Interface mutations in a minibinder designed against PilT

The starting design is a helical minibinder of 93 residues that lays its fourth helix against the bacterial twitching motility protein PilT, with helices 1, 3 and 5 adding contacts around it.

Target sequence: MRYLIDTHAFLWCTINDERLSRKIIEIVENIDNEIFFSAVSGWEIAIKYQLGKLVLSAAPEIFITEQIENNQYTVLPITLLHALTTRELPLIHKDPFDRMLVAQSKIENLPILSNDSKLSEYDVDIIW

Starting design: DVERNRRLFDMAKRVAANEELKQELIREIRSRGKESIAEEAAHAMLEALENGGNPSIDLLYAWDIAEDNGKEEEFVELMEELLEGILEEYEAQ

Computed backbone of the complex, before any changes:
Amino acid sequence: MRYLIDTHAFLWCTINDERLSRKIIEIVENIDNEIFFSAVSGWEIAIKYQLGKLVLSAAPEIFITEQIENNQYTVLPITLLHALTTRELPLIHKDPFDRMLVAQSKIENLPILSNDSKLSEYDVDIIW
Amino acid sequence: DVERNRRLFDMAKRVAANEELKQELIREIRSRGKESIAEEAAHAMLEALENGGNPSIDLLYAWDIAEDNGKEEEFVELMEELLEGILEEYEAQ
Repeated sequence: MRYLIDTHAFLWCTINDERLSRKIIEIVENIDNEIFFSAVSGWEIAIKYQLGKLVLSAAPEIFITEQIENNQYTVLPITLLHALTTRELPLIHKDPFDRMLVAQSKIENLPILSNDSKLSEYDVDIIW
Repeated sequence: DVERNRRLFDMAKRVAANEELKQELIREIRSRGKESIAEEAAHAMLEALENGGNPSIDLLYAWDIAEDNGKEEEFVELMEELLEGILEEYEAQ
């Protein structure tokens, strides 16, 4: 099965946070699953780190690369089609990172691993 | 403001590292209810605080809730008030 992990689910995985449901843990730990990490989540982390809103154990480029390698995530680049598809989404909220993940989920047919209730208002599959 | 943000995260880390202060933060958040978006965002931290989450990730999560609803400054002011108050009282003992 193929899944798209959102930014906070990714961060909670790095510390094995108790808010990860057993379902999410089973999905991420199953080697038969392909877990996609979006470049947009990398962008969000880099921005939040530069703004002082996120403390990491290393610079974002090191931290993220190590987590991707350790968990064998597949990096999902942002395409022009992903970006332009965000215009077709209803104006439910302003978060451009979430809107990009939703667009990527729709285009790539990837359910999103997320506990964000606002994402469930879009017509995409949310798993938690 | 990067320095303001870093100060807030430093305070959250200091409070979370001290069990007595962490419990005081939990009590303060609960006492305020969930009537505003800023209060709702602060409540999003409670489960993590009770179960040993990472204060940076947890504060960022709550911050994102507030920002997404246009209430970032109100959330930051609330958290500054709570964390500063807790740390000032502790240091005065």

Along binder helix 4, Ile57, Leu60 and Tyr61 cover a largely nonpolar surface that includes target Leu11, Trp12, Ile15 and Leu54. Acidic residues further along the binder meet target Lys48, Lys53 and Lys118. Helix 1 rests on target Leu51 to Lys53, and helix 3 on target Glu18 and Arg19.

All structures and binding changes here are computed, not measured, and reflect how a structure prediction model rates each interface. Every mutation is in the binder, and each mutant is built on and compared with the working design, the best sequence up to that point.

1. Tyr61Asn/Asp68Asn replaces a ring lying against target His8 and Trp12, and an aspartate that pairs with target Lys118 but sits near target Asp95. Computed binding goes down, and the starting design is retained. The mutant cannot be placed reliably, so its contacts are unknown. Lost aromatic packing is a plausible cause, but the two mutations are not tested separately.

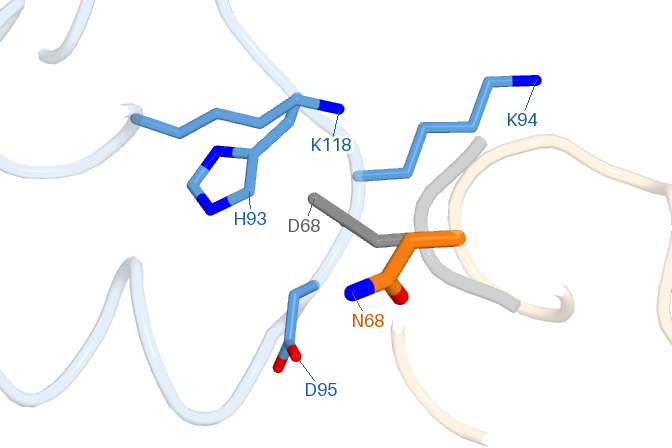
Asp68Asn is shown with the old side chain in gray, the new one in orange, and target His93, Lys94, Asp95 and Lys118 in blue. In every panel, a dashed line is a polar contact in that particular model; the discussion ignores those that don't recur across predictions.

2. Glu67Asp shortens a helix 4 side chain that forms a salt bridge with target Lys53. The modelled interaction is essentially unchanged, and the mutation is not kept. Asp67 makes no lasting contact with the target. This bridge appears dispensable, perhaps because binder Glu72 also pairs with that lysine.

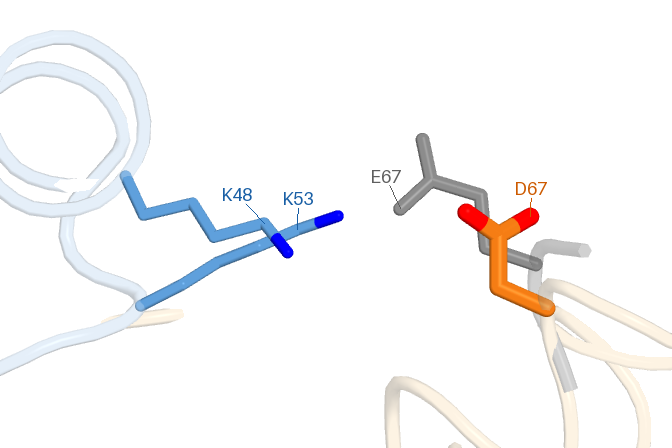
Glu67Asp is shown with target Lys48 and Lys53.

3. Leu60Asp puts a carboxylate in the middle of helix 4, where leucine lies against target Lys48, Lys53 and Leu54. The change is expected to hurt and is set aside. No dependable bound arrangement emerges. Despite the nearby lysines, the site probably needs nonpolar bulk, and a short charged group would be costly to remove from water.

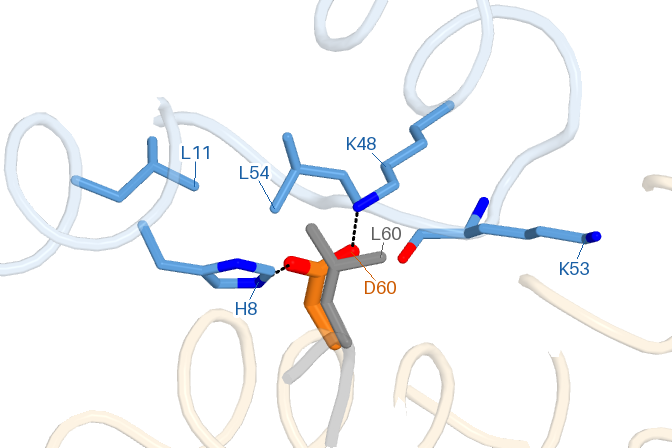
Leu60Asp is shown among target His8, Leu11, Lys48, Lys53 and Leu54.

4. Glu72Arg reverses the charge of the helix 5 residue that pairs with target Lys53. Computed binding drops sharply, leaving the starting design in place. The mutant's position on the target is uncertain, but exchanging attraction to the lysine for repulsion is a likely explanation.

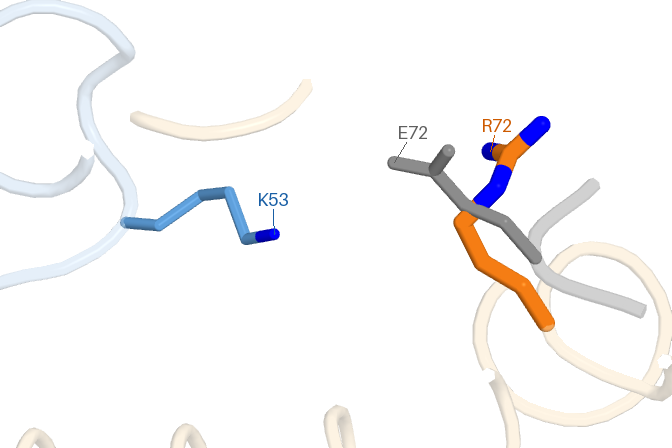
Glu72Arg is shown beside target Lys53.

5. Asn5Asp/Ile57Val alters two separate patches. On helix 1, Asn5 hydrogen bonds to the backbone of target Leu51 and touches target Gly52, while on helix 4, Ile57 meets target Leu11 and Ile15. The modelled interaction gets much weaker, and both mutations are dropped. The predicted complex is too uncertain to interpret. Aspartate lacks the amide's hydrogen bond donor and valine offers less nonpolar surface, so either could contribute.

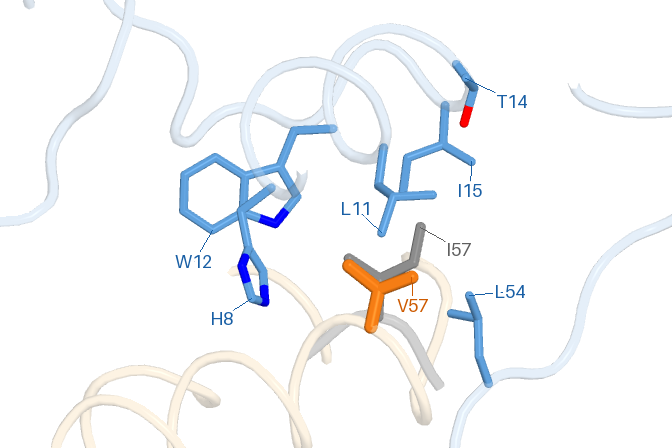
Ile57Val is shown with target His8, Leu11, Trp12, Thr14, Ile15 and Leu54.

6. Ile57Val/Asp68Tyr makes the same trim beside target Leu11 and Ile15, and puts a ring in place of the aspartate paired with target Lys118. The combination is expected to hurt and is not kept. Again there is no reliable placement. Both mutants carrying Val57 fare poorly, which casts suspicion on the shorter side chain, although neither isolates it.

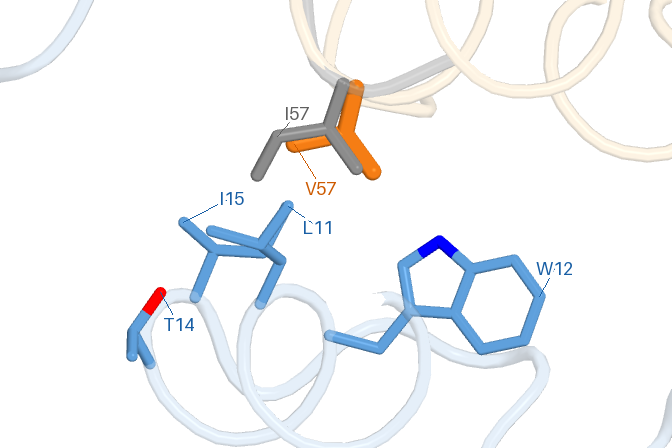
Ile57Val is shown with target Leu11, Trp12, Thr14 and Ile15.

7. Ala48Gln/Leu60Trp enlarges a helix 3 alanine that grazes target Arg19 and the leucine that meets target Lys48, Lys53 and Leu54. Computed binding holds about level, so the working design stays the same. Gln48 hydrogen bonds to target Asp17 and leans on target Arg19, while Trp60 contacts target His8, Leu11 and Leu54. Elsewhere, binder Glu67 gains a salt bridge to target Lys48, but binder Ser56 loses its hydrogen bond to the backbone of target Val55. Such gains and losses may cancel.

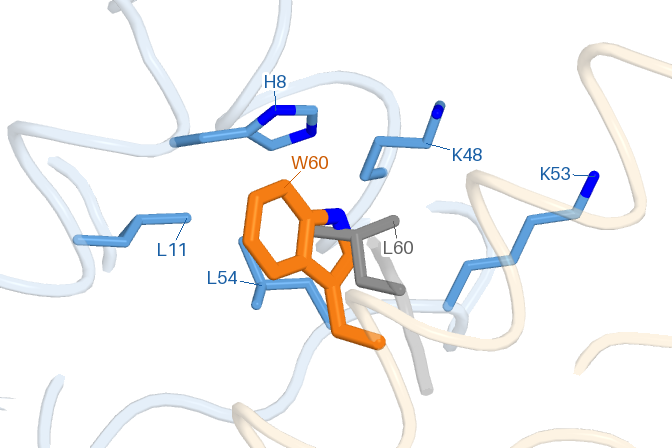
Leu60Trp is shown among target His8, Leu11, Lys48, Lys53 and Leu54.

8. Phe9Val substitutes a small branched side chain for the helix 1 ring resting on target Gly52 and Lys53. Computed binding goes up markedly, and this mutant becomes the working design. Val9 still touches target Lys53, which binder Asn5 now reaches as well. The smaller residue may let helix 1 settle more comfortably against the target loop, although the modest contact changes do not fully explain so large an effect.

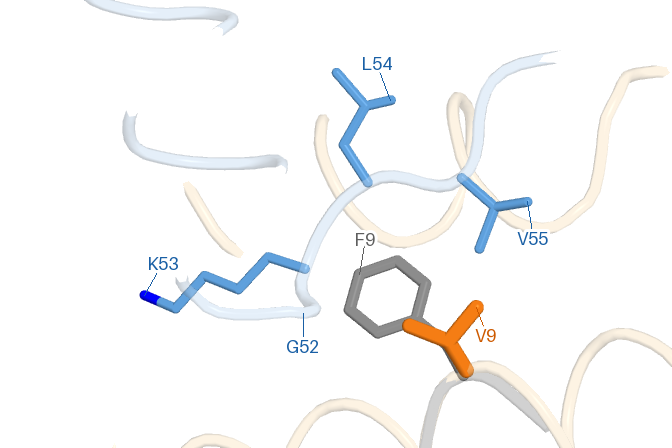
Phe9Val is shown beside target Gly52, Lys53, Leu54 and Val55.

9. Glu47Phe/Asp68Lys replaces a helix 3 glutamate lying against target Arg19, and an aspartate that in the working design sits close to target Asp95 and Asp98. The modelled interaction gets stronger, and both mutations are carried forward. Phe47 covers target Glu18 and Arg19, Lys68 forms salt bridges with target Asp98 and Asp116, and binder Glu67 gains one with target Lys48. Turning repulsion into attraction at the acidic patch is a reasonable explanation, but the new ring may also contribute.

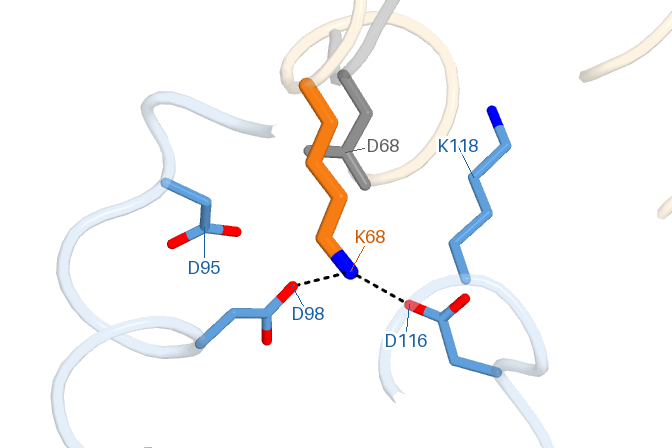
Asp68Lys is shown with target Asp95, Asp98, Asp116 and Lys118.

10. Ala48Tyr/Asp64Gly enlarges the alanine at the edge of target Arg19 and removes a helix 4 carboxylate that hydrogen bonds to target His8 and pairs with target Lys48, near target Glu44. This is expected to hurt severely, and the mutant is discarded. Tyr48 touches target Trp12 and Arg19 and hydrogen bonds to target Asn115, whereas Gly64 holds no stable contact. Losing the aspartate's bonds and loosening the helix with glycine could outweigh those additions, though crowding by tyrosine cannot be excluded.

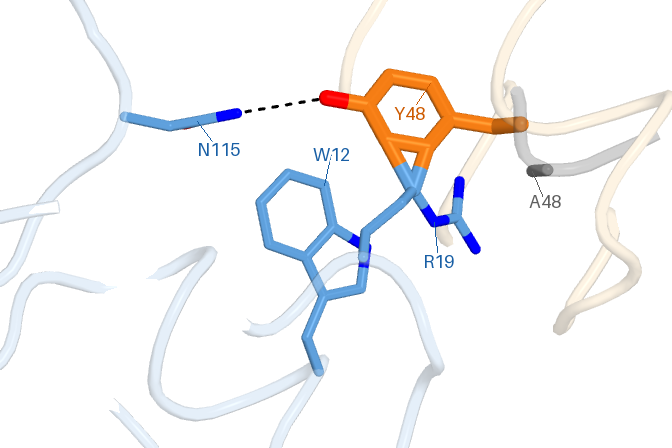
Ala48Tyr is shown with target Trp12, Arg19 and Asn115.

11. Ala48Gly removes the methyl group from the helix 3 residue that brushes target Arg19. Computed binding goes up, and Gly48 joins the working design. Its own contact remains marginal, while binder Ala44 loses a backbone hydrogen bond to target Arg19 and binder Asn54 no longer touches target Ile15. These contacts do not explain the gain.

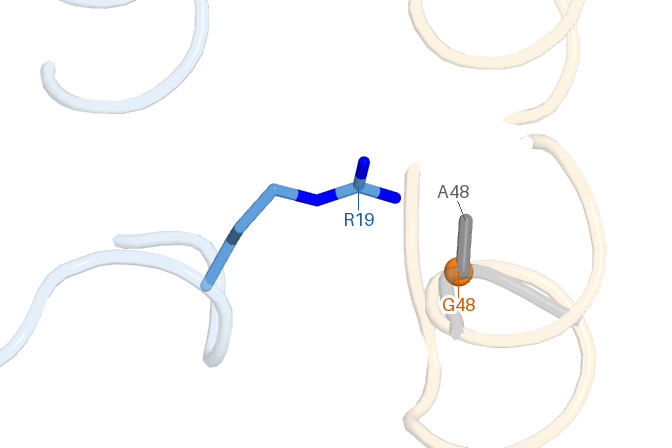
Ala48Gly is shown beside target Arg19.

12. Ile57Glu introduces a charge where isoleucine fits against target Leu11 and Ile15. The modelled interaction becomes far weaker, so Ile57 stays. Glu57 still reaches target Leu11 but loses target Ile15. The likely cost is reduced hydrophobic packing, together with a carboxylate on a surface that offers it no partner.

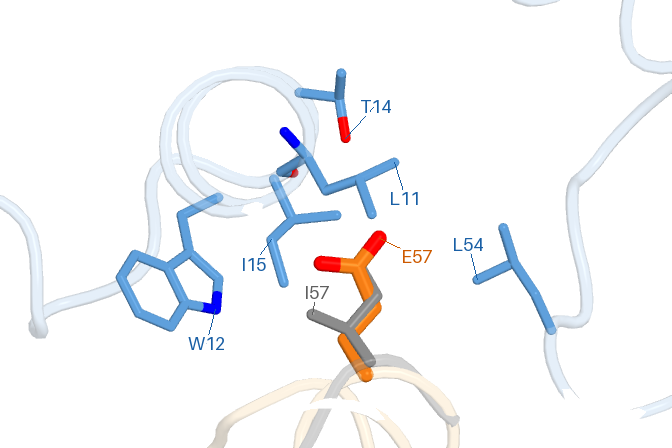
Ile57Glu is shown with target Leu11, Trp12, Thr14, Ile15 and Leu54.

13. Gly53Ala/Asp58Glu changes a loop glycine that skims target Asp17 and lengthens a helix 4 aspartate near the same negative charge. Computed binding goes down, and neither mutation is kept. Ala53 hardly engages the target. Glu58 gains a hydrogen bond to target Trp12 and a salt bridge to target Arg19 but remains near target Asp17. The added bonds do not account for the decline; one possibility is that the loop needs glycine's backbone freedom.

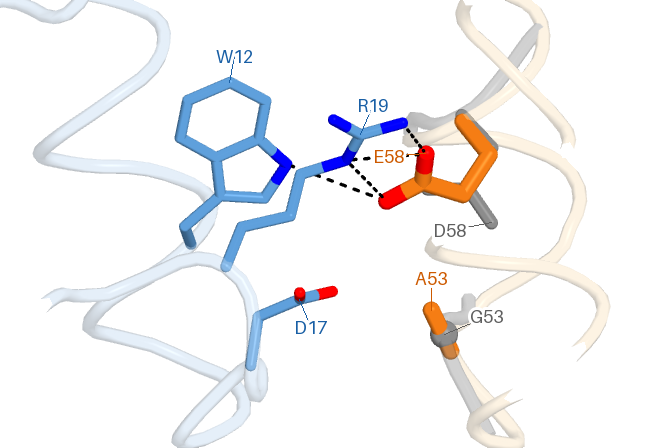
Gly53Ala/Asp58Glu is shown with target Trp12, Asp17 and Arg19.

14. Glu72Asp shortens the helix 5 partner of target Lys53 while preserving its charge. Little effect on binding is predicted, and Glu72 is retained. Asp72 has no persistent target contact, and binder Asp64 loses its salt bridge to target Lys48. Set beside Glu72Arg, this suggests that avoiding a positive side chain here matters more than keeping the bridge itself.

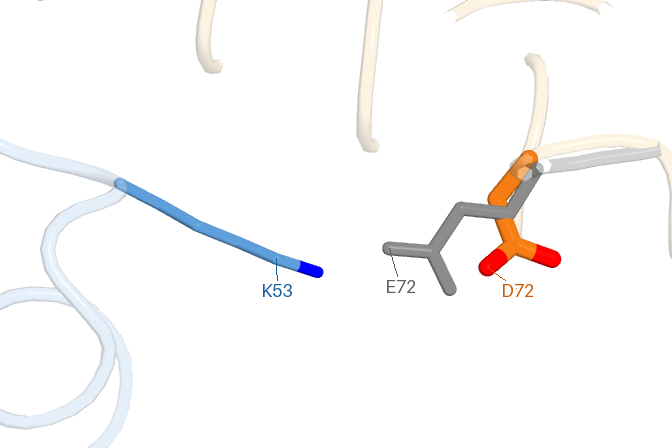
Glu72Asp is shown beside target Lys53.

15. Leu60Met places a longer, flexible nonpolar chain where leucine now contacts target His8, Lys48 and Leu54. The modelled interaction is about as strong as before, and Leu60 stays. Met60 keeps those partners and extends to target Leu11 and Glu44, while binder Tyr61 loses touch with target Arg19. The site seems to accept several hydrophobic shapes without rewarding extra reach.

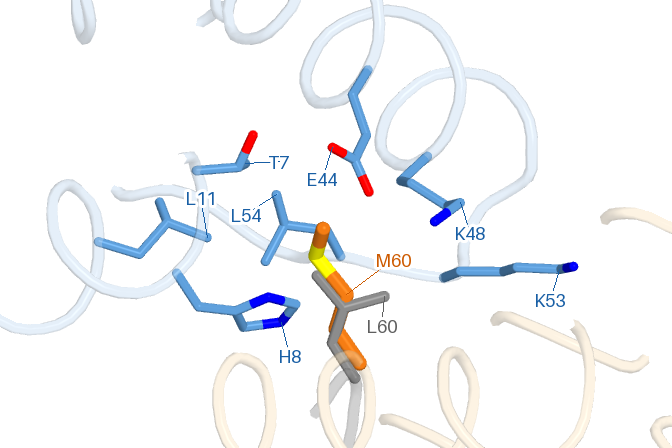
Leu60Met is shown among target Thr7, His8, Leu11, Glu44, Lys48, Lys53 and Leu54.

16. Leu60His/Trp63Glu puts polar residues in place of that same leucine and of the helix 4 tryptophan lying against target Lys53. The pair is expected to hurt and is set aside. His60 keeps leucine's partners and Glu63 forms a salt bridge with target Lys53, but binder Val9 loses that lysine and binder Asp64 loses its bridge to target Lys48. A new charge pair may not repay the lost nonpolar surface, though the share of each mutation is unknown.

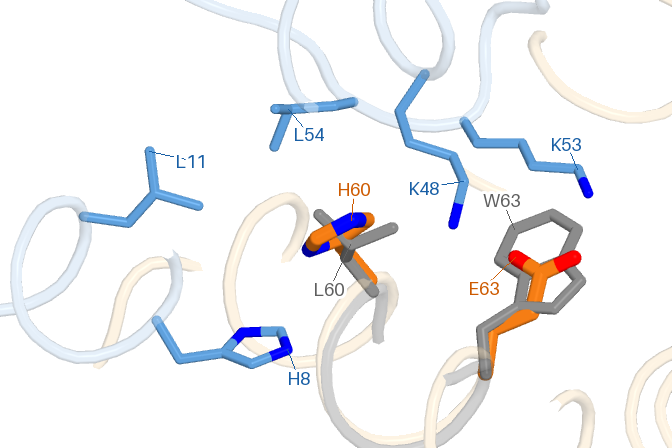
Leu60His/Trp63Glu is shown with target His8, Leu11, Lys48, Lys53 and Leu54.

17. Asn69Glu adds a negative charge at the end of helix 4, where asparagine only just reaches target Lys118. Computed binding scarcely moves, and the mutation is not adopted. Glu69 does form a salt bridge with the lysine, but at the rim of the interface, competition from water probably leaves little net benefit.

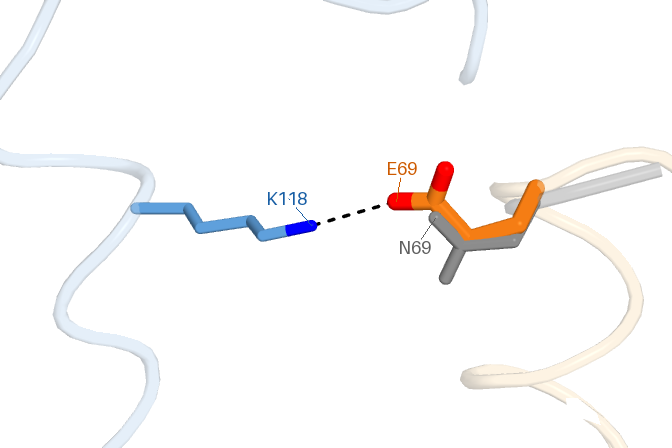
Asn69Glu is shown beside target Lys118.

18. Ser56Gln/Lys68Glu lengthens the helix 4 serine that hydrogen bonds to the backbone of target Val55, and reverses the charge paired with target Asp95, Asp98 and Asp116. The modelled interaction gets weaker, and the working design stands. Gln56 preserves the hydrogen bond, whereas Glu68 faces the aspartates with a like charge and binder Glu67 loses its bridge to target Lys48. Repulsion is the likeliest reason, consistent with mutant 9, although position 68 is never changed alone.

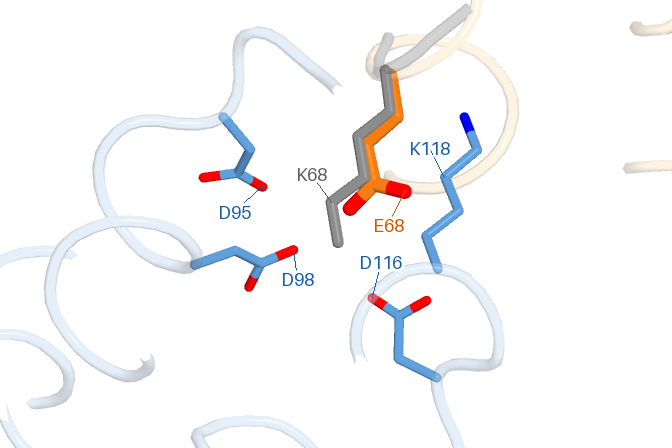
Lys68Glu is shown with target Asp95, Asp98, Asp116 and Lys118.

The highest-ranked design in the series is mutant 11, which carries Phe9Val/Glu47Phe/Ala48Gly/Asp68Lys. Its computed binding is far stronger than that of the starting design, and its interface is predicted with confidence.

Final design: DVERNRRLVDMAKRVAANEELKQELIREIRSRGKESIAEEAAHAMLFGLENGGNPSIDLLYAWDIAEKNGKEEEFVELMEELLEGILEEYEAQ

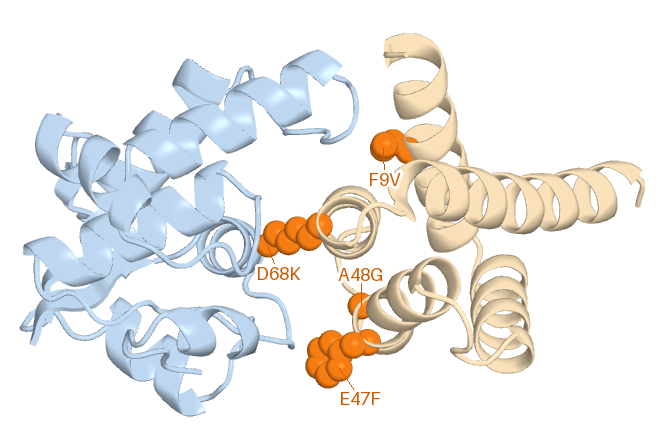
The final complex is shown with the target in pale blue, the binder in pale orange, and side chains that differ from the start as orange spheres.

The predictions favor a binder with a nonpolar core contact on helix 4: isoleucine at position 57 against target Leu11 and Ile15, and leucine or methionine at 60 against target His8, Lys48 and Leu54. Aromatic residues at 61, on target His8 and Trp12, and at 63, on target Lys53, also appear preferable, though that evidence comes from double mutants. The same caution applies to the polar contacts, namely Asn5 on the backbone of target Leu51, Asp64 with target His8 and Lys48, and Lys68 among target Asp95, Asp98 and Asp116.

On the flanking helices, the predictions favor small side chains at binder positions 9 and 48, valine and glycine respectively, and accommodate phenylalanine at 47 and either acidic residue at 72. They argue against a carboxylate at 57 or 60, arginine at 72 and, probably, a negative charge at 68. An extra salt bridge at the rim brings little computed benefit, so matching the target's local charge and hydrophobic shape appears more useful than simply adding contacts.